Nanobody variants against a YueH-like protein

The nanobody described here covers a mostly helical surface of its target, a YueH-like family protein from Staphylococcaceae. This surface is rich in glutamate and aspartate, with phenylalanine, methionine and other nonpolar side chains set among them. All structures and changes in binding below are computed by a model, and none has been measured.

Target sequence: MALLINKRFIDEGKTIDVYLFEALNNQIIIAIPDWFWSYQMAMTLDEETCFEAILMQLFVFKEEEEAESIASQLTDWIETYKKEKD

Starting nanobody sequence: AVQLQASGGGFVQPGGSLRLSCAASGFTPLIAMMGWFRQAPGKEREFVSAILFRIDSTYYADSVKGRFTISRDNSKNTVYLQMNSLRAEDTATYYCAALSRIDGSSYSLYYYWGQGTQVTVSS

Predicted structure:
Amino acid sequence: MALLINKRFIDEGKTIDVYLFEALNNQIIIAIPDWFWSYQMAMTLDEETCFEAILMQLFVFKEEEEAESIASQLTDWIETYKKEKD
Amino acid sequence: AVQLQASGGGFVQPGGSLRLSCAASGFTPLIAMMGWFRQAPGKEREFVSAILFRIDSTYYADSVKGRFTISRDNSKNTVYLQMNSLRAEDTATYYCAALSRIDGSSYSLYYYWGQGTQVTVSS
């Protein structure tokens, strides 16, 4: 069974929906439909590497401080998800 | 403190190529990423490209994908930006950046910036 988790945060006064779900081969997908953006990465990445990889993706379209804040939040949700699957 | 030395800028005609380099020296804590930002006069600084050292992944702004390639020296804190098919809109000051991790925090980074090197694409 594929597990889909929905989380929300505020960006520029708007509520942004974030979806997390597993893909094959121990991958996790982050999807943000309002941004027409998604990113797939290995669930085996440690927390620091997960944060850094997400941060680099956000640098493409977000300012540095905003990207750090969003990457931190996304990483926290992913790490929580990993613990709950145990 | 980390010191970043960028070089390789210059004047080039549209369609031409340039190769930028950036070397990190001085006190160099664990550098997580090195990359390039650019700023044209009267515009905000924008991301160009970066390489994440831990997994050797590369990232590009949409405006440069397919034309620019970032790489690094295997044994050094040095990165290169190969810029091909240059356009007038690539004209900017290009800044090398390095991000290093802060001990005791998973998400805190120090940002180090180089002095910049001018790239001018003009007929």

The binder meets the target with its three variable loops, CDR1, CDR2 and CDR3, and with part of its framework. Each round makes one replacement in the baseline, which is the best design so far, and compares the variant with it.

Round 1 makes the replacement Y59W in CDR2, where the binder's tyrosine rests against Met56 and Gln57 of the target. The change is predicted to destabilize the complex, so the starting design remains the baseline. The variant cannot be placed reliably on the target, and its contacts are unknown. Tryptophan's double ring may be too bulky for this spot.

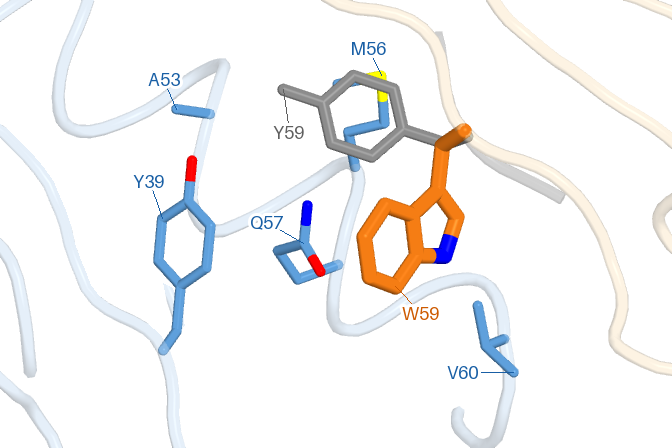
Y59W, with the old side chain in gray, the new one in orange, and target residues Tyr39, Ala53, Met56, Gln57 and Val60 in blue. In every panel, a dashed line is a polar contact in that particular model; the description keeps to bonds found in a majority of the models.

Round 2 tries M33I in CDR1, at a methionine that touches the target's Met56. This replacement is predicted to stabilize the complex and is carried forward in a new baseline. Ile33 keeps the contact with Met56 and also reaches target Glu52. Isoleucine is similar to methionine in volume, but branched and less flexible, so it probably fits more snugly against the helix.

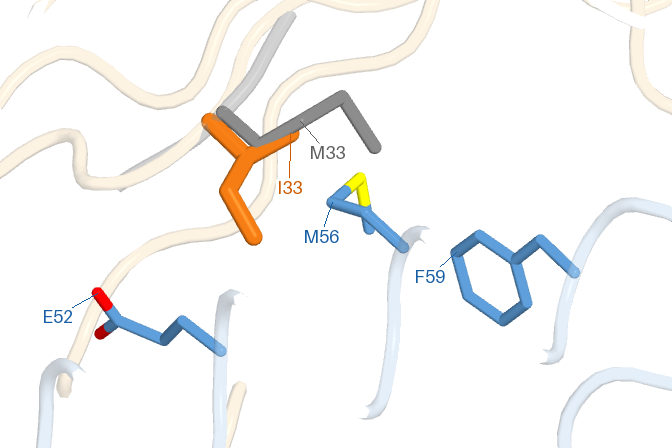
M33I beside target residues Glu52, Met56 and Phe59.

In round 3, L52K replaces a CDR2 leucine that lies against the target's Glu52 and Ala53. Strong destabilization of the complex is predicted, and the leucine stays. No dependable binding arrangement emerges. Although lysine could in principle pair with the glutamate, this position seems to need nonpolar packing, and partly burying a charged group carries a cost.

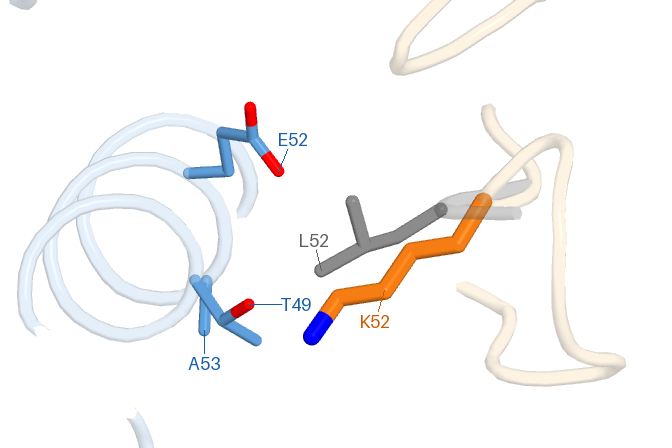
The L52K variant laid onto the baseline's pose, with target residues Thr49, Glu52 and Ala53.

Round 4 turns to CDR3 with Y107I. The tyrosine forms hydrogen bonds with target Glu47 and Asp76, and lies against both as well as Phe51, Ser72 and Thr75. Isoleucine is predicted to destabilize the complex and is not kept. It touches Glu47, Glu48 and Phe51, but makes neither hydrogen bond and loses the stretch from Ser72 to Asp76. Its shorter reach and lack of a polar tip are the likely reasons.

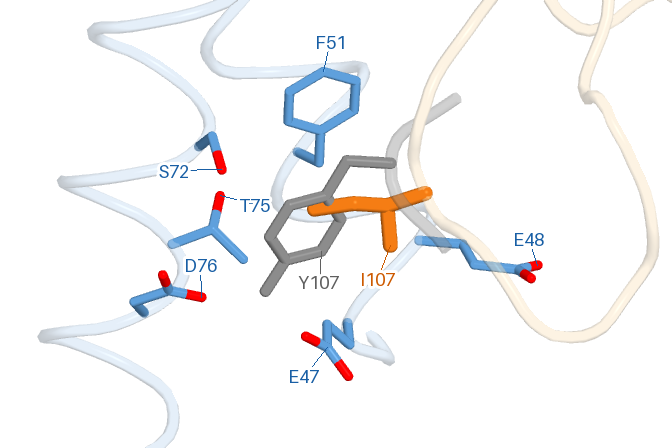
Y107I among target residues Glu47, Glu48, Phe51, Ser72, Thr75 and Asp76.

Round 5 tests A32Y in CDR1, where the alanine only grazes the target's Glu52. The prediction is a less stable complex, and the baseline stands. Tyr32 does pack against Glu52. Elsewhere, binder Arg54 gains a salt bridge to Glu52, and binder Leu109 gains packing and a backbone hydrogen bond with target Glu68. However, binder Leu52 and Ile55 lose their contacts with target Ala53 and Thr49, respectively, and binder Tyr107 loses its hydrogen bond to Asp76. The large ring may shift the loops into a poorer overall fit.

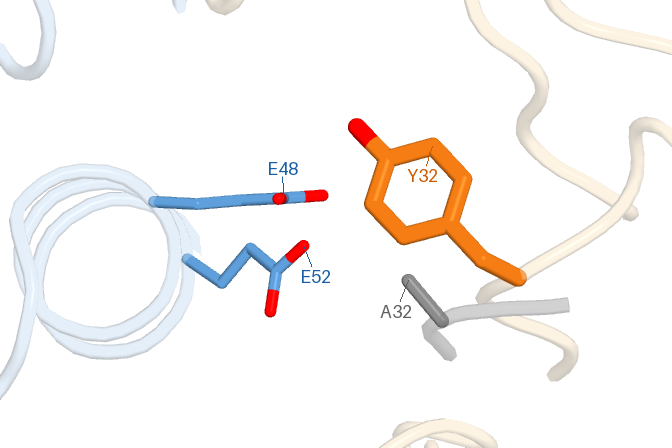
A32Y with target residues Glu48 and Glu52.

In round 6, S106G removes a CDR3 side chain that is only marginally in contact with target Glu48. Predicted stability is essentially unchanged, and the baseline keeps its serine. Glycine makes no lasting contact with the target, which suggests that the serine side chain contributes little.

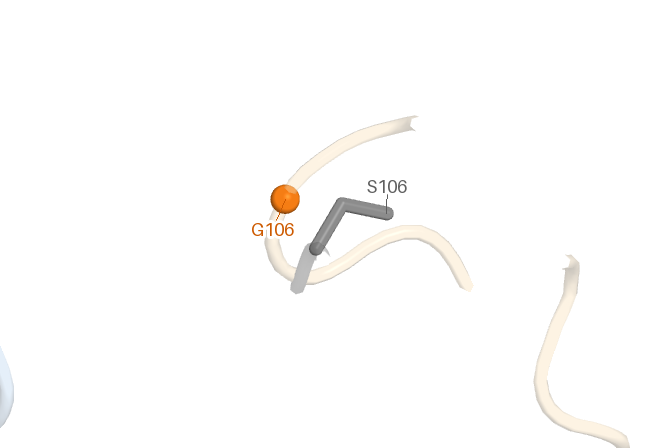
S106G, with no target residue close enough to be drawn.

Round 7 makes Y111L in CDR3. This tyrosine sits against the target's Phe59, Glu64 and Glu68 and forms a hydrogen bond with Glu68. The replacement is predicted to destabilize the complex greatly and is dropped. The variant's position on the target is uncertain. Leucine remains hydrophobic, but it probably cannot stand in for a ring that both covers a phenylalanine and holds a hydroxyl near a carboxylate.

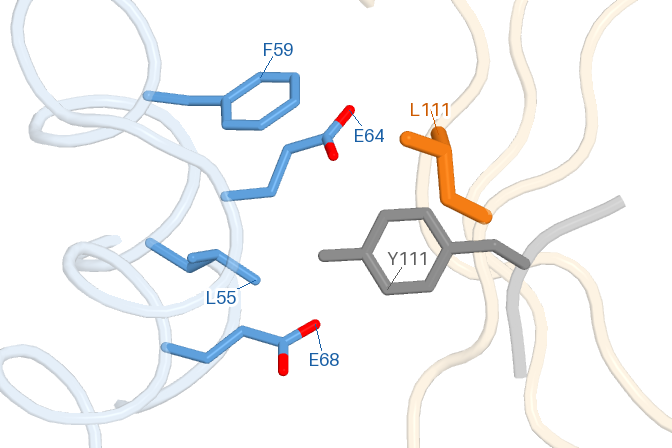
Y111L with target residues Leu55, Phe59, Glu64 and Glu68.

Round 8 returns to the binder alanine at the edge of target Glu52, this time with A32V. The predicted effect on the complex is neutral, so alanine stays. Val32 packs against Glu52, while binder Arg54 trades a salt bridge with target Asp46 for one with Glu52. There appears to be room for a modestly larger side chain, but little benefit in filling it.

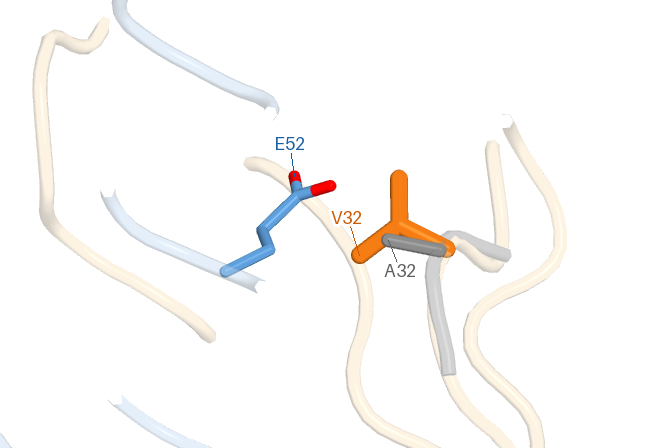
A32V next to target residue Glu52.

In round 9, L99F replaces a CDR3 leucine in contact with the target's Phe59. It is predicted neither to stabilize nor to destabilize the complex appreciably, and it is not adopted. Phe99 touches the same partner, and binder Arg101 gains a hydrogen bond to target Thr49. Either hydrophobic side chain seems adequate here.

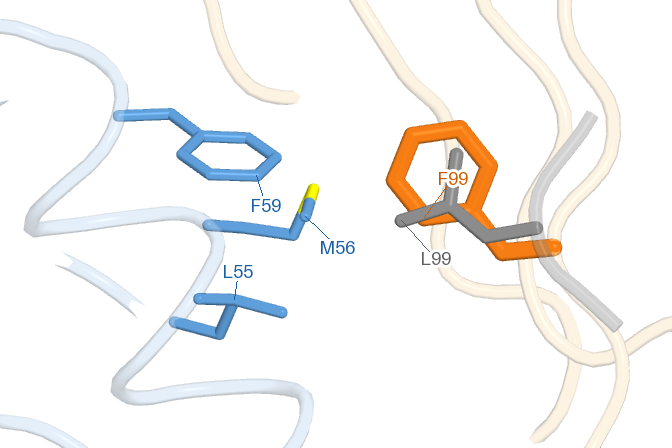
L99F with target residues Leu55, Met56 and Phe59.

Round 10 tries Y107T, at the binder tyrosine that bridges target Glu47 and Asp76 while covering Phe51, Ser72 and Thr75. The model predicts destabilization, and tyrosine is retained. Thr107 still touches Glu47, Phe51, Ser72 and Thr75, and neighboring Ser106 now packs against Glu47 and hydrogen bonds to it. Both of the tyrosine's hydrogen bonds are gone, however, along with its contact to Asp76. As with isoleucine, a short branched side chain seems a poor substitute for the long, hydroxyl-tipped ring.

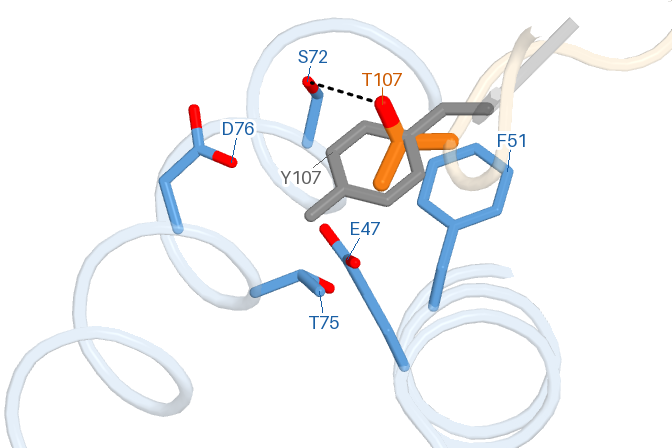
Y107T among target residues Glu47, Phe51, Ser72, Thr75 and Asp76.

Round 11 applies I33Y to the CDR1 isoleucine that lies against target Glu52 and Met56. A large loss of complex stability is predicted, so Ile33 remains. The model finds no reliable placement for this variant. A site that accommodates methionine and prefers isoleucine may be too tight for a rigid aromatic ring.

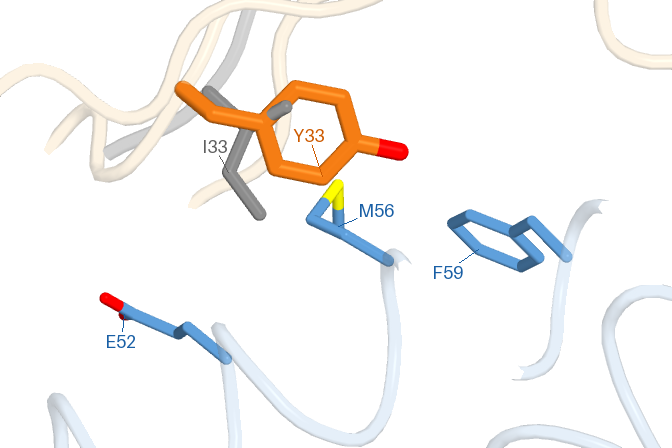
I33Y beside target residues Glu52, Met56 and Phe59.

In round 12, R101N replaces a CDR3 arginine that rests on the target's Glu48 and forms a salt bridge with Glu52. Asparagine is predicted to destabilize the complex and is set aside. Its contacts cannot be assigned with confidence, but a short, neutral side chain cannot make the salt bridge, which is a plausible cause.

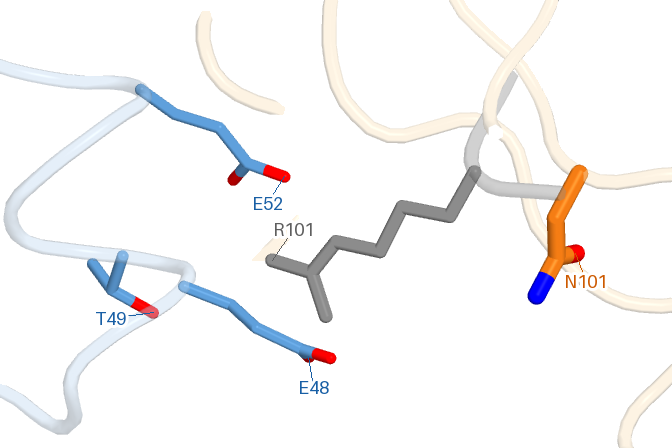
The R101N variant laid onto the baseline's pose, with target residues Glu48, Thr49 and Glu52.

Round 13 makes Y59F, removing the hydroxyl from the CDR2 tyrosine that touches target Met56 and Gln57. The complex is predicted to be less stable, and the baseline is unchanged. Phenylalanine touches the same residues, so the contacts do not explain the result. It may keep the drawbacks of a bulky ring while losing a polar tip that interacts well with water.

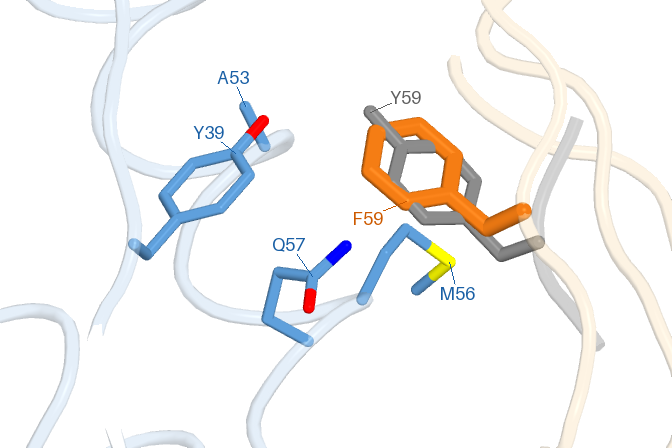
Y59F with target residues Tyr39, Ala53, Met56 and Gln57.

Round 14 tests Y111R, at the CDR3 tyrosine that contacts target Phe59 and Glu64 and hydrogen bonds to Glu68. It is predicted to destabilize the complex severely and is not carried forward. As with leucine, no trustworthy bound arrangement results. Together, these variants suggest that neither a positive charge near the glutamates nor hydrophobicity alone replaces tyrosine's ring and hydroxyl.

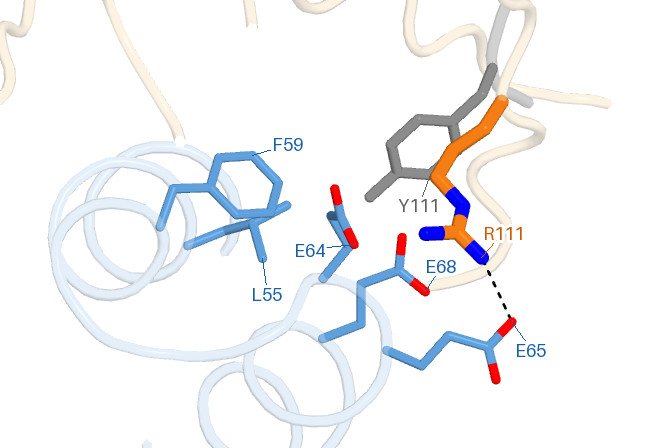
Y111R with target residues Leu55, Phe59, Glu64, Glu65 and Glu68.

In round 15, R54A shortens a CDR2 arginine that forms salt bridges with target Asp46 and Glu48, and both touches and hydrogen bonds to Thr49. The replacement is predicted to stabilize the complex, and it joins M33I in the baseline. Ala54 keeps only the packing against Thr49. Binder Arg101 gains a hydrogen bond to Thr49, while binder Tyr107 loses its bond to Asp76. These contacts do not readily account for the gain. One possibility is that the salt bridges do not repay the cost of immobilizing a long side chain and stripping water from its charge.

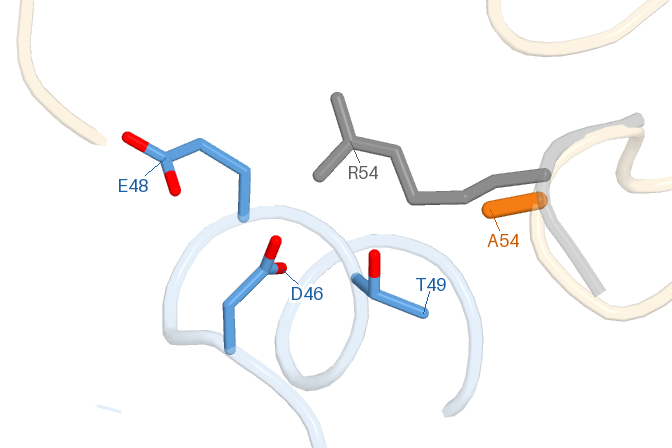
R54A with target residues Asp46, Glu48 and Thr49.

Round 16 tries L109I in CDR3, where the leucine leans on the target's Phe51. Destabilization is predicted, so the leucine is kept. Ile109 also touches Phe51, and the contacts offer no explanation. Branching closer to the backbone may suit the loop's shape or the neighboring ring less well.

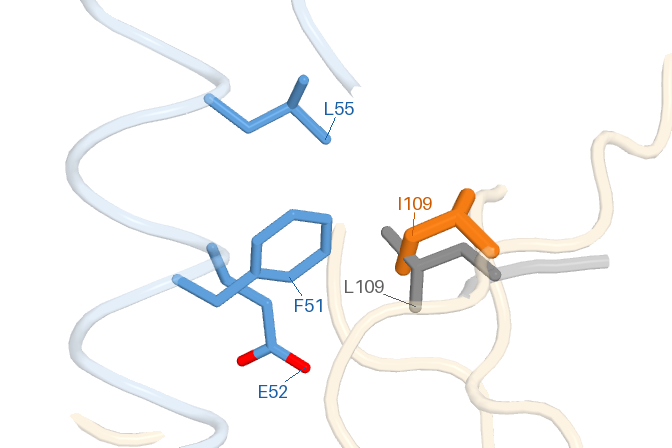
L109I with target residues Phe51, Glu52 and Leu55.

Round 17 makes Y59V in CDR2, where the tyrosine in the current baseline touches only target Met56. Valine is predicted to stabilize the complex greatly and enters the baseline. It packs against both Met56 and Gln57. Around it, binder Phe47 gains contact with target Val60, and binder Ala50 and Leu52 both reach Met56. A compact side chain probably lets this face of the nanobody settle closer to the helix. That reading fits the lack of benefit from tryptophan and phenylalanine, although those were tried on earlier baselines.

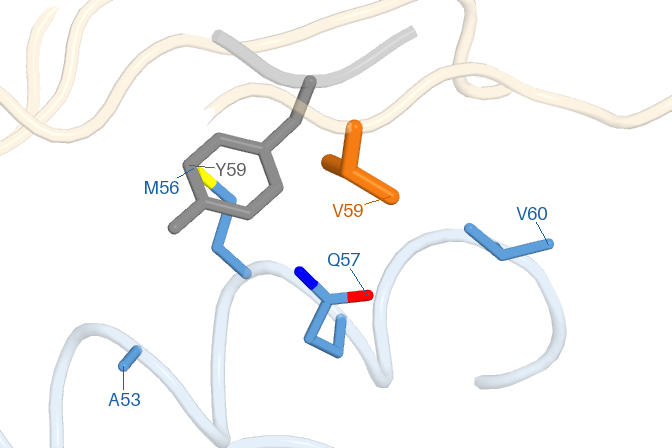
Y59V with target residues Ala53, Met56, Gln57 and Val60.

The best design of the series carries M33I, R54A and Y59V. Its interface is modelled with confidence, and the complex is predicted to be far more stable than that of the starting design.

Final nanobody sequence: AVQLQASGGGFVQPGGSLRLSCAASGFTPLIAIMGWFRQAPGKEREFVSAILFAIDSTVYADSVKGRFTISRDNSKNTVYLQMNSLRAEDTATYYCAALSRIDGSSYSLYYYWGQGTQVTVSS

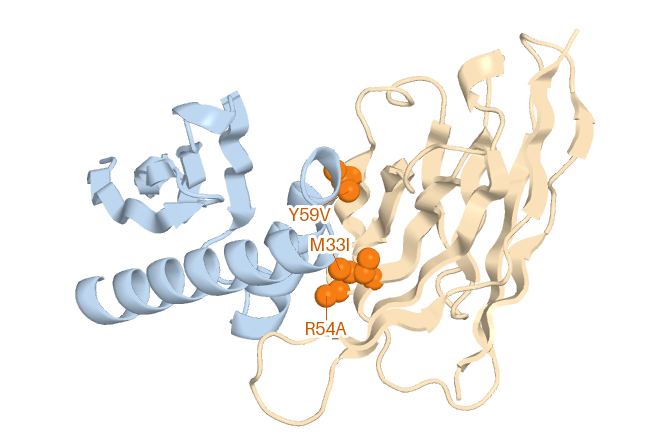
The whole final complex, with the target in pale blue, the binder in pale orange, and the side chains changed by M33I, R54A and Y59V as orange spheres.

Against this target, the predictions favor compact, nonpolar side chains around the target's Met56, supplied by the binder's Ile33, Ala50, Leu52 and Val59. Hydrophobic cover continues over target Phe59 with binder Phe47 and Leu99, where phenylalanine serves about as well as leucine, and over target Phe51 with Leu109, which is preferred to isoleucine. Tyrosine is favored at binder positions 107 and 111, where each covers a target phenylalanine and also hydrogen bonds to acidic side chains nearby.

Positive charge appears useful only in particular places, despite the acidic surface. The predictions favor the binder's Arg101, paired with target Glu52, but prefer alanine to arginine at position 54. Framework Arg45 also forms a salt bridge, with target Glu64, though no round tests it. On the binder, the predictions argue against aromatic bulk at positions 32, 33 and 59, lysine at 52, asparagine at 101, and trading the tyrosines at 107 or 111 for smaller side chains or, at 111, for arginine.